Fitting a nanobody to a YezG family immunity protein

A histidine sits on a helix of our target, a YezG family immunity protein from Gimesia, with charged and oily side chains around it and a few strands alongside. The binder is a nanobody. Every structure and every effect on binding here is a computer prediction, not a measurement.

Target: MIEGIEQFYQEVADSIQDAIPEEWVTARMEGVFYRDSILYLGEYTRKADGVARSFTTNEQGRSAFKGIRELFGNAEQSLWGRAIFELNAEGKFDMKLDYDDCDEDGYAIYDEERESKEIEERHRRLTR

Starting nanobody: EVQLVESGGGLVQAGGSLRLSCVASGITIENSEMAWYRQPPGNERDWVATINIRNPVSADSVKGRFTVSRDNAKNTLYLQMNSLEPEDTATYYCWDLFRNIWGQGTLVTVSS

Backbone model:
Amino acid sequence: MIEGIEQFYQEVADSIQDAIPEEWVTARMEGVFYRDSILYLGEYTRKADGVARSFTTNEQGRSAFKGIRELFGNAEQSLWGRAIFELNAEGKFDMKLDYDDCDEDGYAIYDEERESKEIEERHRRLTR
Amino acid sequence: EVQLVESGGGLVQAGGSLRLSCVASGITIENSEMAWYRQPPGNERDWVATINIRNPVSADSVKGRFTVSRDNAKNTLYLQMNSLEPEDTATYYCWDLFRNIWGQGTLVTVSS
Repeated sequence: MIEGIEQFYQEVADSIQDAIPEEWVTARMEGVFYRDSILYLGEYTRKADGVARSFTTNEQGRSAFKGIRELFGNAEQSLWGRAIFELNAEGKFDMKLDYDDCDEDGYAIYDEERESKEIEERHRRLTR
Repeated sequence: EVQLVESGGGLVQAGGSLRLSCVASGITIENSEMAWYRQPPGNERDWVATINIRNPVSADSVKGRFTVSRDNAKNTLYLQMNSLEPEDTATYYCWDLFRNIWGQGTLVTVSS
């Protein structure tokens, strides 16, 4: 257990609940840490019909998500460049870490083919 | 009031070029994920190209021919369409992914 990480997990979860404007079933917040920028993406499934929608991440969630990654670095854990924080409406969460396609310092490496596939998959989900 | 308004569509000969514009009002599109989609006659809406904070990405079917870009000062998204083919005929829509807002669309017709 990394000391202090549960507080950040709770802050991410709270930020997601605050940011979604309607009743929902599942939500996720993805972070991609490039050397010169960070991409944050929010997505939830609407309770009424199960349709996927995006939400705008807020500052609390972004800061807490970044704080989680910093704790991994400080604890000498392997550092990941991408992660997805998943949350359900009952408050149960899981964080999926992705170490693939990262440089020696754990930052995500841009790969046009990977990015295109991820963007295509996302857009297939969100307009259905 | 939030709006996305597309323009620049029209009739063009195969091999020609067009530039589409999507002007946003009521929101700032800087640092948003913005996309172009198209709906060919009688078909479903297909992804064309997306620009996020990091970079523009185009769908395989238009890669090398279509390029998305953004002018933050004008709060405008563009789609540069080159080497147009009849199968590119469609209504083209602008989409703000974060806010789930679509424009009304602009028709592009490519004749042989």

Numbering is sequential along each chain, rather than by an antibody scheme. Swapped residues are always the binder's, and the residues they touch are the target's. Each candidate is built on, and compared with, the best design so far.

The first candidate swaps Glu33 to Gln, Ile53 to Ser, Phe98 to Trp and Asn100 to His. Glu33, in CDR1, salt-bridges to Arg122 and hydrogen-bonds to that histidine, His123. The others touch Leu39, Leu41 and Arg53, respectively. Does binding suffer?

Prediction: It does, badly. No reliable pose emerges. Gln cannot form a salt bridge, though any of the swaps could contribute.

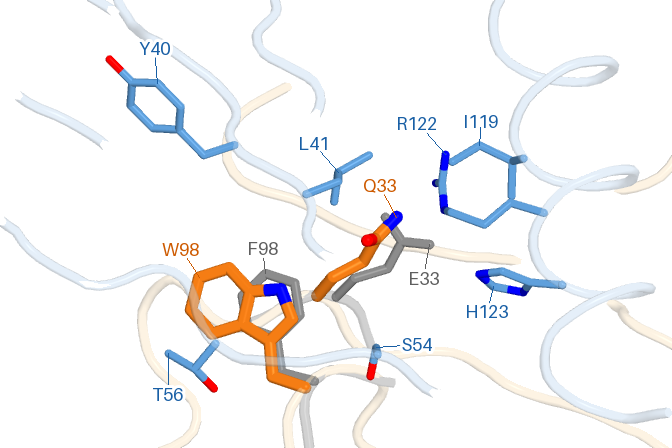
Phe98 to Trp and Glu33 to Gln near target Leu41, Arg122 and His123, with old side chains gray, new ones orange and target residues blue. Dashes in these pictures mark polar contacts in a single prediction; the text follows the consensus of the predictions, so the two can differ.

Next come Glu33 to Trp and Leu97 to Tyr. Leu97, in CDR3, lies against Ser54, Arg122 and Leu126. Would one anticipate weaker binding?

Prediction: Yes, weaker, with the pose uncertain. Two bulky rings may crowd the area around Arg122, which also loses its acidic partner.

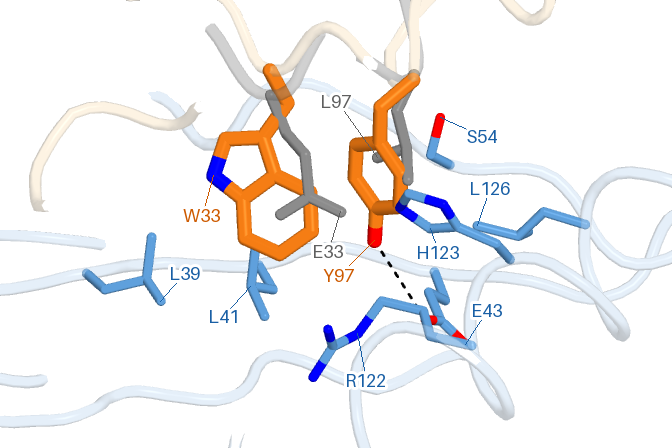
Leu97 to Tyr and Glu33 to Trp near target Arg122, His123 and Leu126.

How does Glu33 to Trp rate alongside Asn55 to Val, which replaces a CDR2 contact with Tyr110?

Prediction: Very harmful, most likely. Again the placement is unreliable, and the missing acid is a shared suspect.

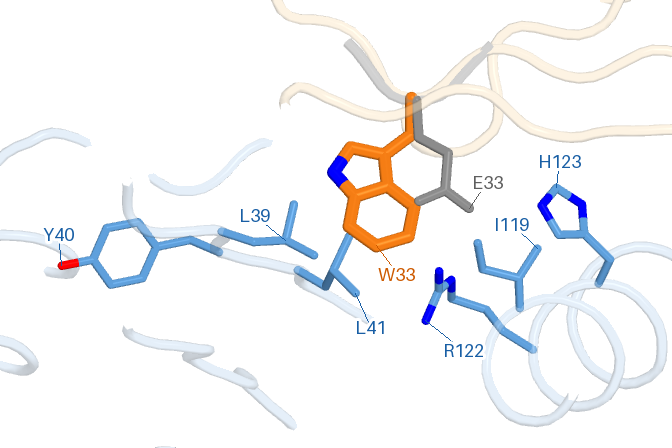
Glu33 to Trp, overlaid on the earlier pose, near target Arg122 and His123.

Pro56 in CDR2 grazes Tyr110, while Trp95 in CDR3 rests on His123, Leu126 and Thr127. Do Pro56 to Thr and Trp95 to Phe make a better binder?

Prediction: Yes, much better, and both carry forward. Phe95 touches Thr127, Thr56 has no lasting contact, and binder Phe98 gains a backbone hydrogen bond to target Thr56. A smaller ring or a more flexible loop may let the binder settle.

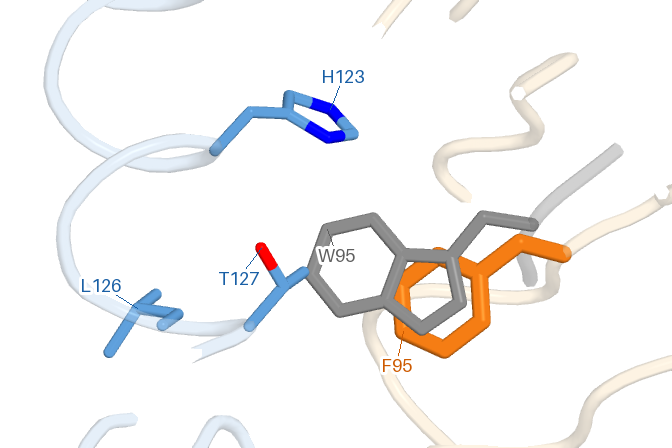
Trp95 to Phe beside target His123, Leu126 and Thr127.

Now take Ile53 to Val, Arg54 to Trp, Phe98 to Tyr and Arg99 to Asn. Ile53 touches Leu39, and Arg54 touches Tyr34 and salt-bridges to Asp36. Phe98 meets Leu41 and target Thr56, which Arg99 brushes. Is binding damaged?

Prediction: No, it holds steady, so nothing is adopted. Val53 loses contact, but Trp54 meets Tyr34 and Tyr110, and Tyr98 covers Leu39 and Leu41. Aromatic packing may offset the lost salt bridge.

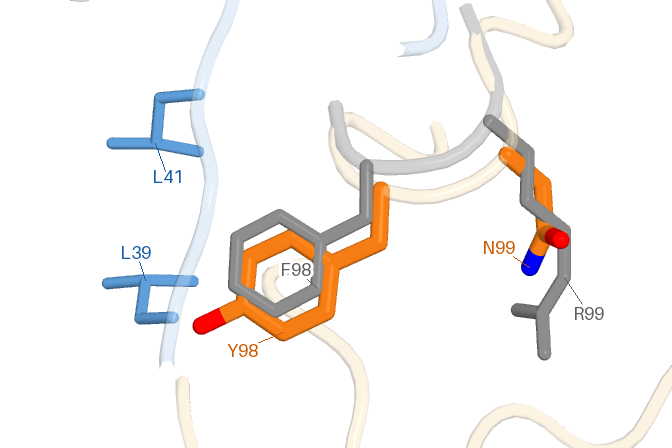
Phe98 to Tyr and Arg99 to Asn, with the old binder overlaid on the new pose, and target Leu39 and Leu41.

Glu33 to Asp shortens the partner of Arg122 and His123, and comes with Phe98 to Tyr over Leu41. Should we expect weaker binding?

Prediction: Yes, far weaker, with no dependable pose. Tyr98 is tolerated in the previous candidate, so suspicion falls on Asp, which keeps the charge but may lack the reach.

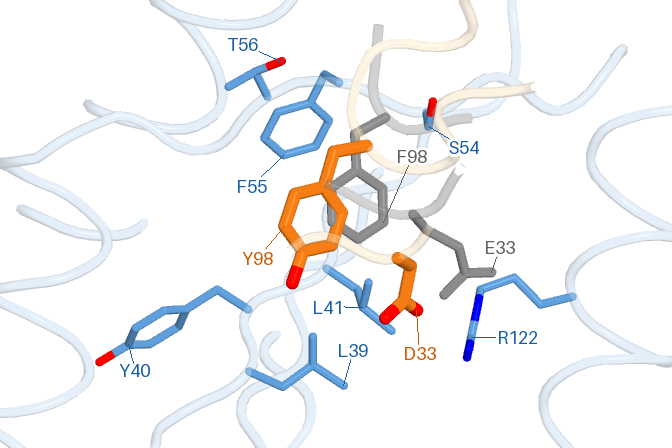
Phe98 to Tyr and Glu33 to Asp near target Leu41, Thr56 and Arg122.

Asn52 in CDR2 only skims Leu39, Ile119 and Arg122, as Arg99 does target Thr56. How do Asn52 to Thr and Arg99 to His rate?

Prediction: Neutral, most likely, and they are set aside. Thr52 settles against Ile119 and His99 stays peripheral, while binder Ile53 leaves Leu39. Gains and losses may cancel.

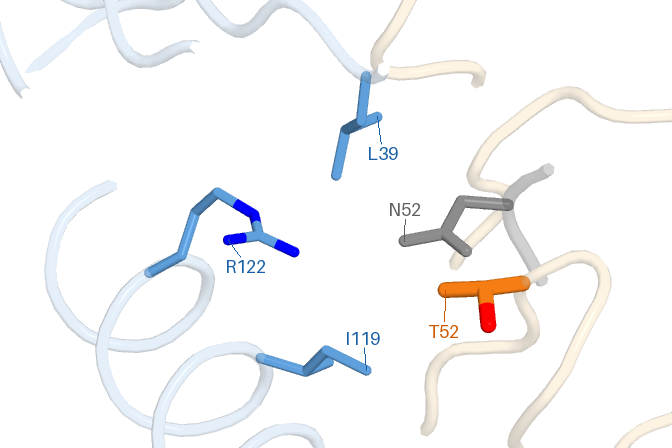
Asn52 to Thr near target Leu39, Ile119 and Arg122.

Ala35 in CDR1 brushes His123. Asn55 hydrogen-bonds to Tyr110 and touches Glu115 and Ile119. Would Ala35 to Val with Asn55 to His bind better?

Prediction: No, far worse. Val35 presses on His123, His55 hydrogen-bonds to Tyr34, and binder Phe98 loses its backbone-to-backbone bond. Added bulk at either position may unseat the binder.

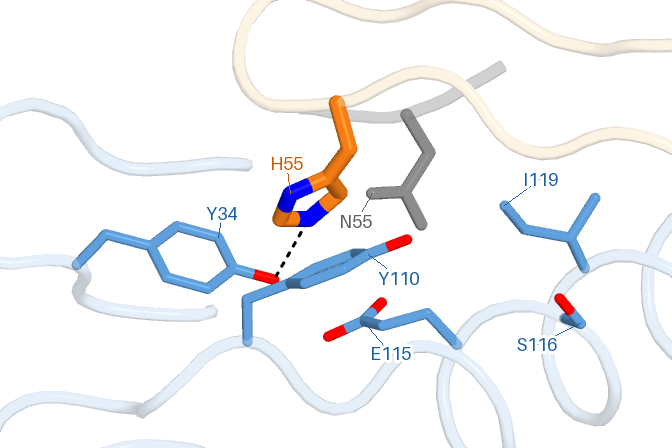
Asn55 to His near target Tyr34, Tyr110 and Glu115.

Arg54 pairs with Asp36, and Leu97 nestles among Ser54, Arg122, His123 and Leu126. Do Arg54 to Lys and Leu97 to Ser hurt binding?

Prediction: They do, severely. Lys54 preserves the arginine's contacts, whereas Ser97 makes only a backbone hydrogen bond to Ser54. Losing leucine's hydrophobic packing is the likelier cause.

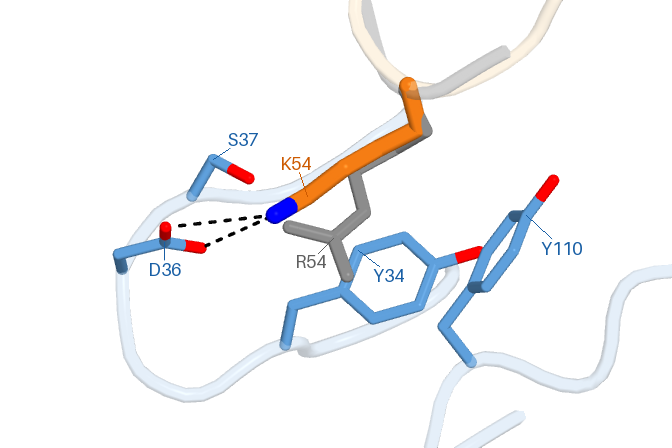
Arg54 to Lys beside target Tyr34 and Asp36.

Consider Glu33 to Arg, Thr50 to Tyr, Asn52 to Leu and Ile53 to Tyr. Thr50 in CDR2 touches Ile119 and, like Glu33, hydrogen-bonds to His123, while the other two lie by Leu39. Is weaker binding to be expected?

Prediction: Yes, much weaker, and no convincing pose forms. Arg33 would face the like charge of Arg122, and three larger side chains may overcrowd CDR2.

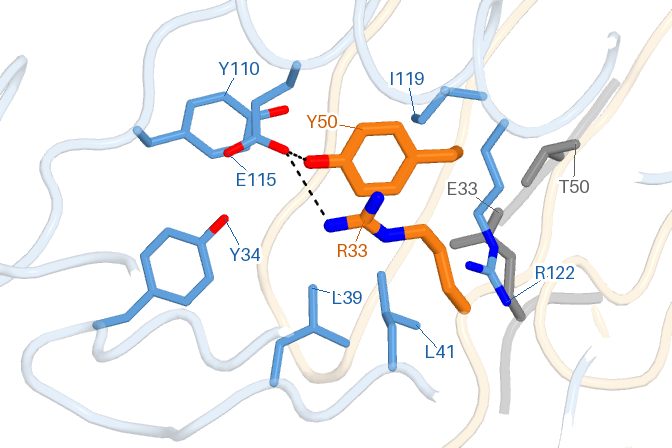
Glu33 to Arg and Thr50 to Tyr near target Ile119 and Arg122.

Arg54 pairs with Asp36, Phe95 touches Thr127, and Ser58 and Arg99 graze Glu120 and target Thr56. How do Arg54 to Glu, Ser58 to Pro, Phe95 to Tyr and Arg99 to Tyr rate?

Prediction: Harmful, most likely. The binder shifts. Pro58 makes a backbone hydrogen bond to Ser116, Tyr95 keeps Thr127 and Tyr99 skims Arg53. Glu54 loses contact, perhaps repelled by Asp36.

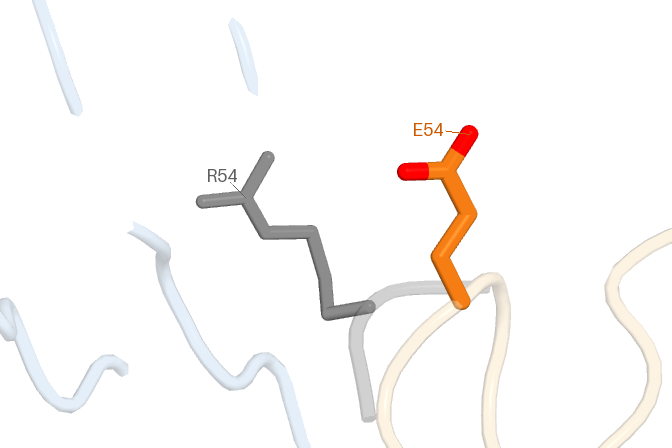
Arg54 to Glu, with the old binder overlaid on the new pose and no target residue near enough to draw.

Ile53 to Gly and Arg54 to Met replace the partners of Leu39, Tyr34 and Asp36. Is this the better binder?

Prediction: No, it is far poorer. Neither new residue keeps hold of the target. Unlike the earlier Trp54, Met offers no replacement packing, and glycine may loosen the loop.

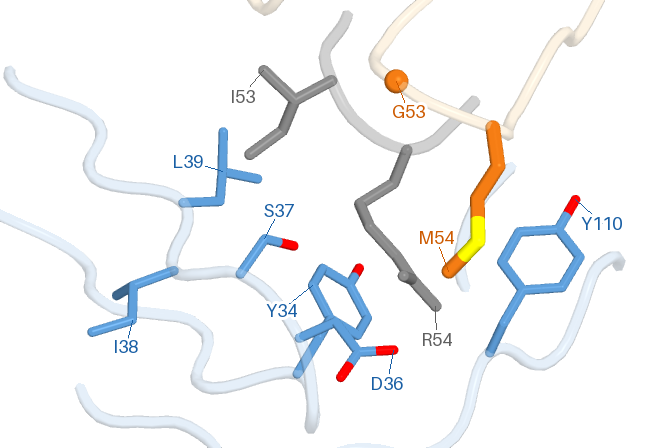
Arg54 to Met and Ile53 to Gly near target Tyr34, Asp36 and Leu39.

Do Asn52 to Tyr and Arg99 to Thr, both replacing glancing contacts, damage binding?

Prediction: They do, heavily. Thr99 stays marginal. Tyr52 lies on Leu39 and Ile119, but binder Ile53 and Arg54 lose their packing, suggesting that the ring displaces its neighbors.

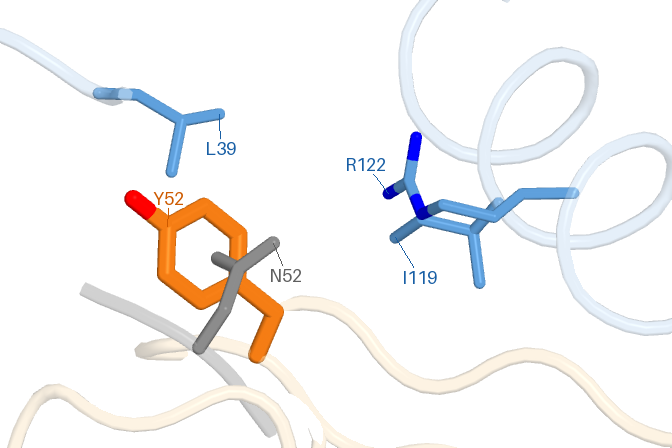
Asn52 to Tyr near target Leu39, Ile119 and Arg122.

Asn52 to Thr and Arg99 to His return, joined by Glu30 to Ser and Asn55 to Val. Glu30 in CDR1 has no regular partner, while Asn55 meets Tyr110, Glu115 and Ile119. Would one anticipate weaker binding?

Prediction: No, better binding, and all four carry forward. Val55 touches Glu112, and binder Arg54 now meets Tyr110 and salt-bridges to Glu115. Ser30 stays clear, and Thr52 and His99 make only slight contact. Since those last two are neutral on their own, the gain probably involves Val55 or Ser30.

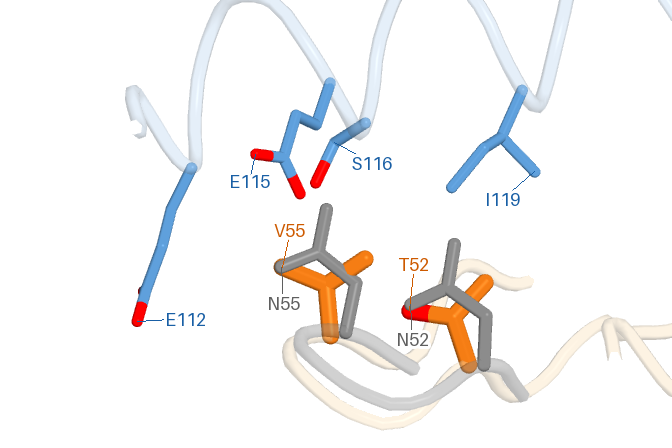
Asn55 to Val and Asn52 to Thr, with the old binder overlaid on the new pose, near target Glu112, Glu115 and Ile119.

Thr52 now brushes Ile119, Arg54 pairs with Glu115, Leu97 touches Arg122, and Phe98 covers Leu39 and Leu41. How do Thr52 to Val, Arg54 to Ser, Leu97 to Tyr and Phe98 to Gly rate?

Prediction: Very harmful, most likely. In a shifted pose, Val52 reaches both leucines and Tyr97 hydrogen-bonds to His123, but Ser54 and Gly98 of the binder hardly make contact. Losing a salt bridge and an aromatic ring probably outweighs the gains.

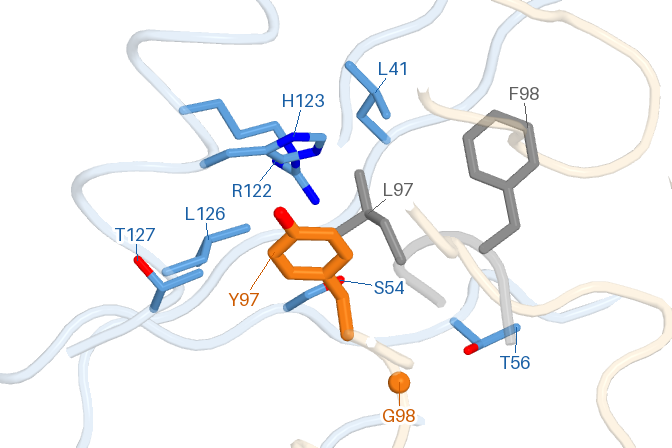
Leu97 to Tyr and Phe98 to Gly near target Leu41, His123 and Leu126.

In CDR2, Thr56 skims Ser116, and Val57 sits on Ser116 and Ile119. Do Thr56 to His and Val57 to Tyr give a better binder?

Prediction: No, a much poorer one. His56 has no stable partner. Tyr57 hydrogen-bonds to Tyr110 and spreads along the helix, but the binder moves and Arg54 trades Glu115 for Asp36. The ring may be too large here.

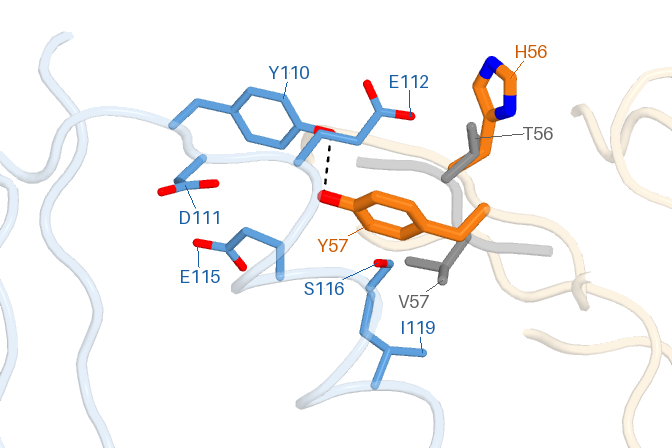
Val57 to Tyr and Thr56 to His, with the old binder overlaid on the new pose, near target Tyr110, Ser116 and Ile119.

Binder Thr56 grazes Ser116, and Phe95 now only brushes Ser54, His123 and Leu126. Do Thr56 to Lys and Phe95 to Trp damage binding?

Prediction: They do, greatly. Lys56 finds no partner, while Trp95 packs more fully on all three residues. Contacts alone don't explain the drop, and the two swaps' effects cannot be separated.

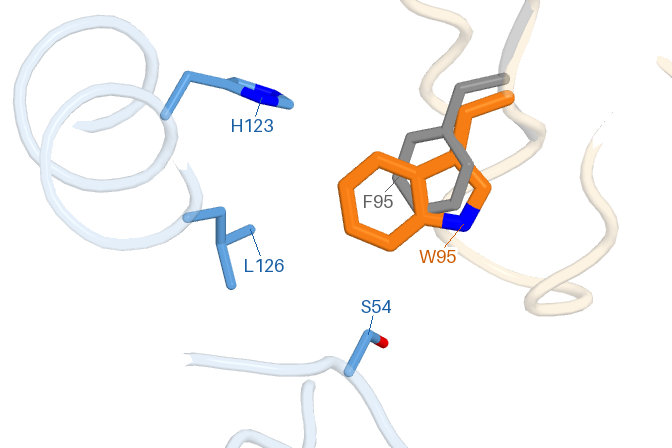
Phe95 to Trp beside target Ser54, His123 and Leu126.

The best design overall carries Glu30 to Ser, Asn52 to Thr, Asn55 to Val, Pro56 to Thr, Trp95 to Phe and Arg99 to His. It has a confidently modelled interface and is predicted to bind far better than the start.

Final nanobody: EVQLVESGGGLVQAGGSLRLSCVASGITISNSEMAWYRQPPGNERDWVATITIRVTVSADSVKGRFTVSRDNAKNTLYLQMNSLEPEDTATYYCFDLFHNIWGQGTLVTVSS

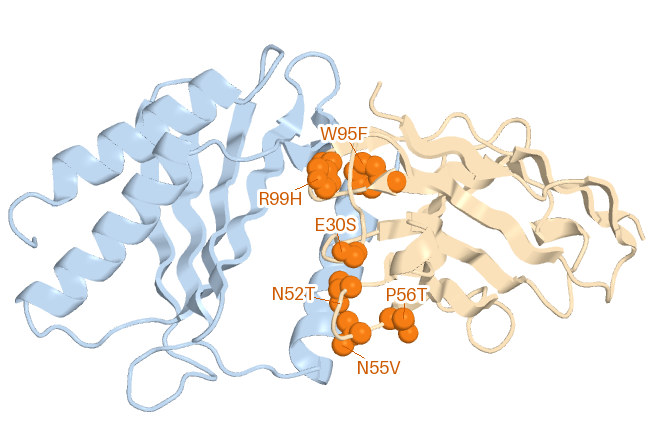
The final complex, with the target pale blue, the binder pale orange and changed side chains as orange spheres.

What does this target want? The predictions favor polar partners for its Arg122 and His123: binder Glu33 for both, with Thr50 and framework Tyr37 also hydrogen-bonding to the histidine and Trp47 packing against it. They favor Leu97 against Arg122, an aromatic ring at binder position 98 over Leu39 and Leu41, and Arg54 by Tyr110 and Glu115, though Trp there is tolerated in one combination.

They also favor compact side chains at binder positions 52, 55 and 57, and Thr56 together with Phe95. The swaps to avoid, judging from combinations, are those that replace Glu33, even with Asp, strip the packing at 97 or 98, or wedge large rings against the helix at 52 or 57.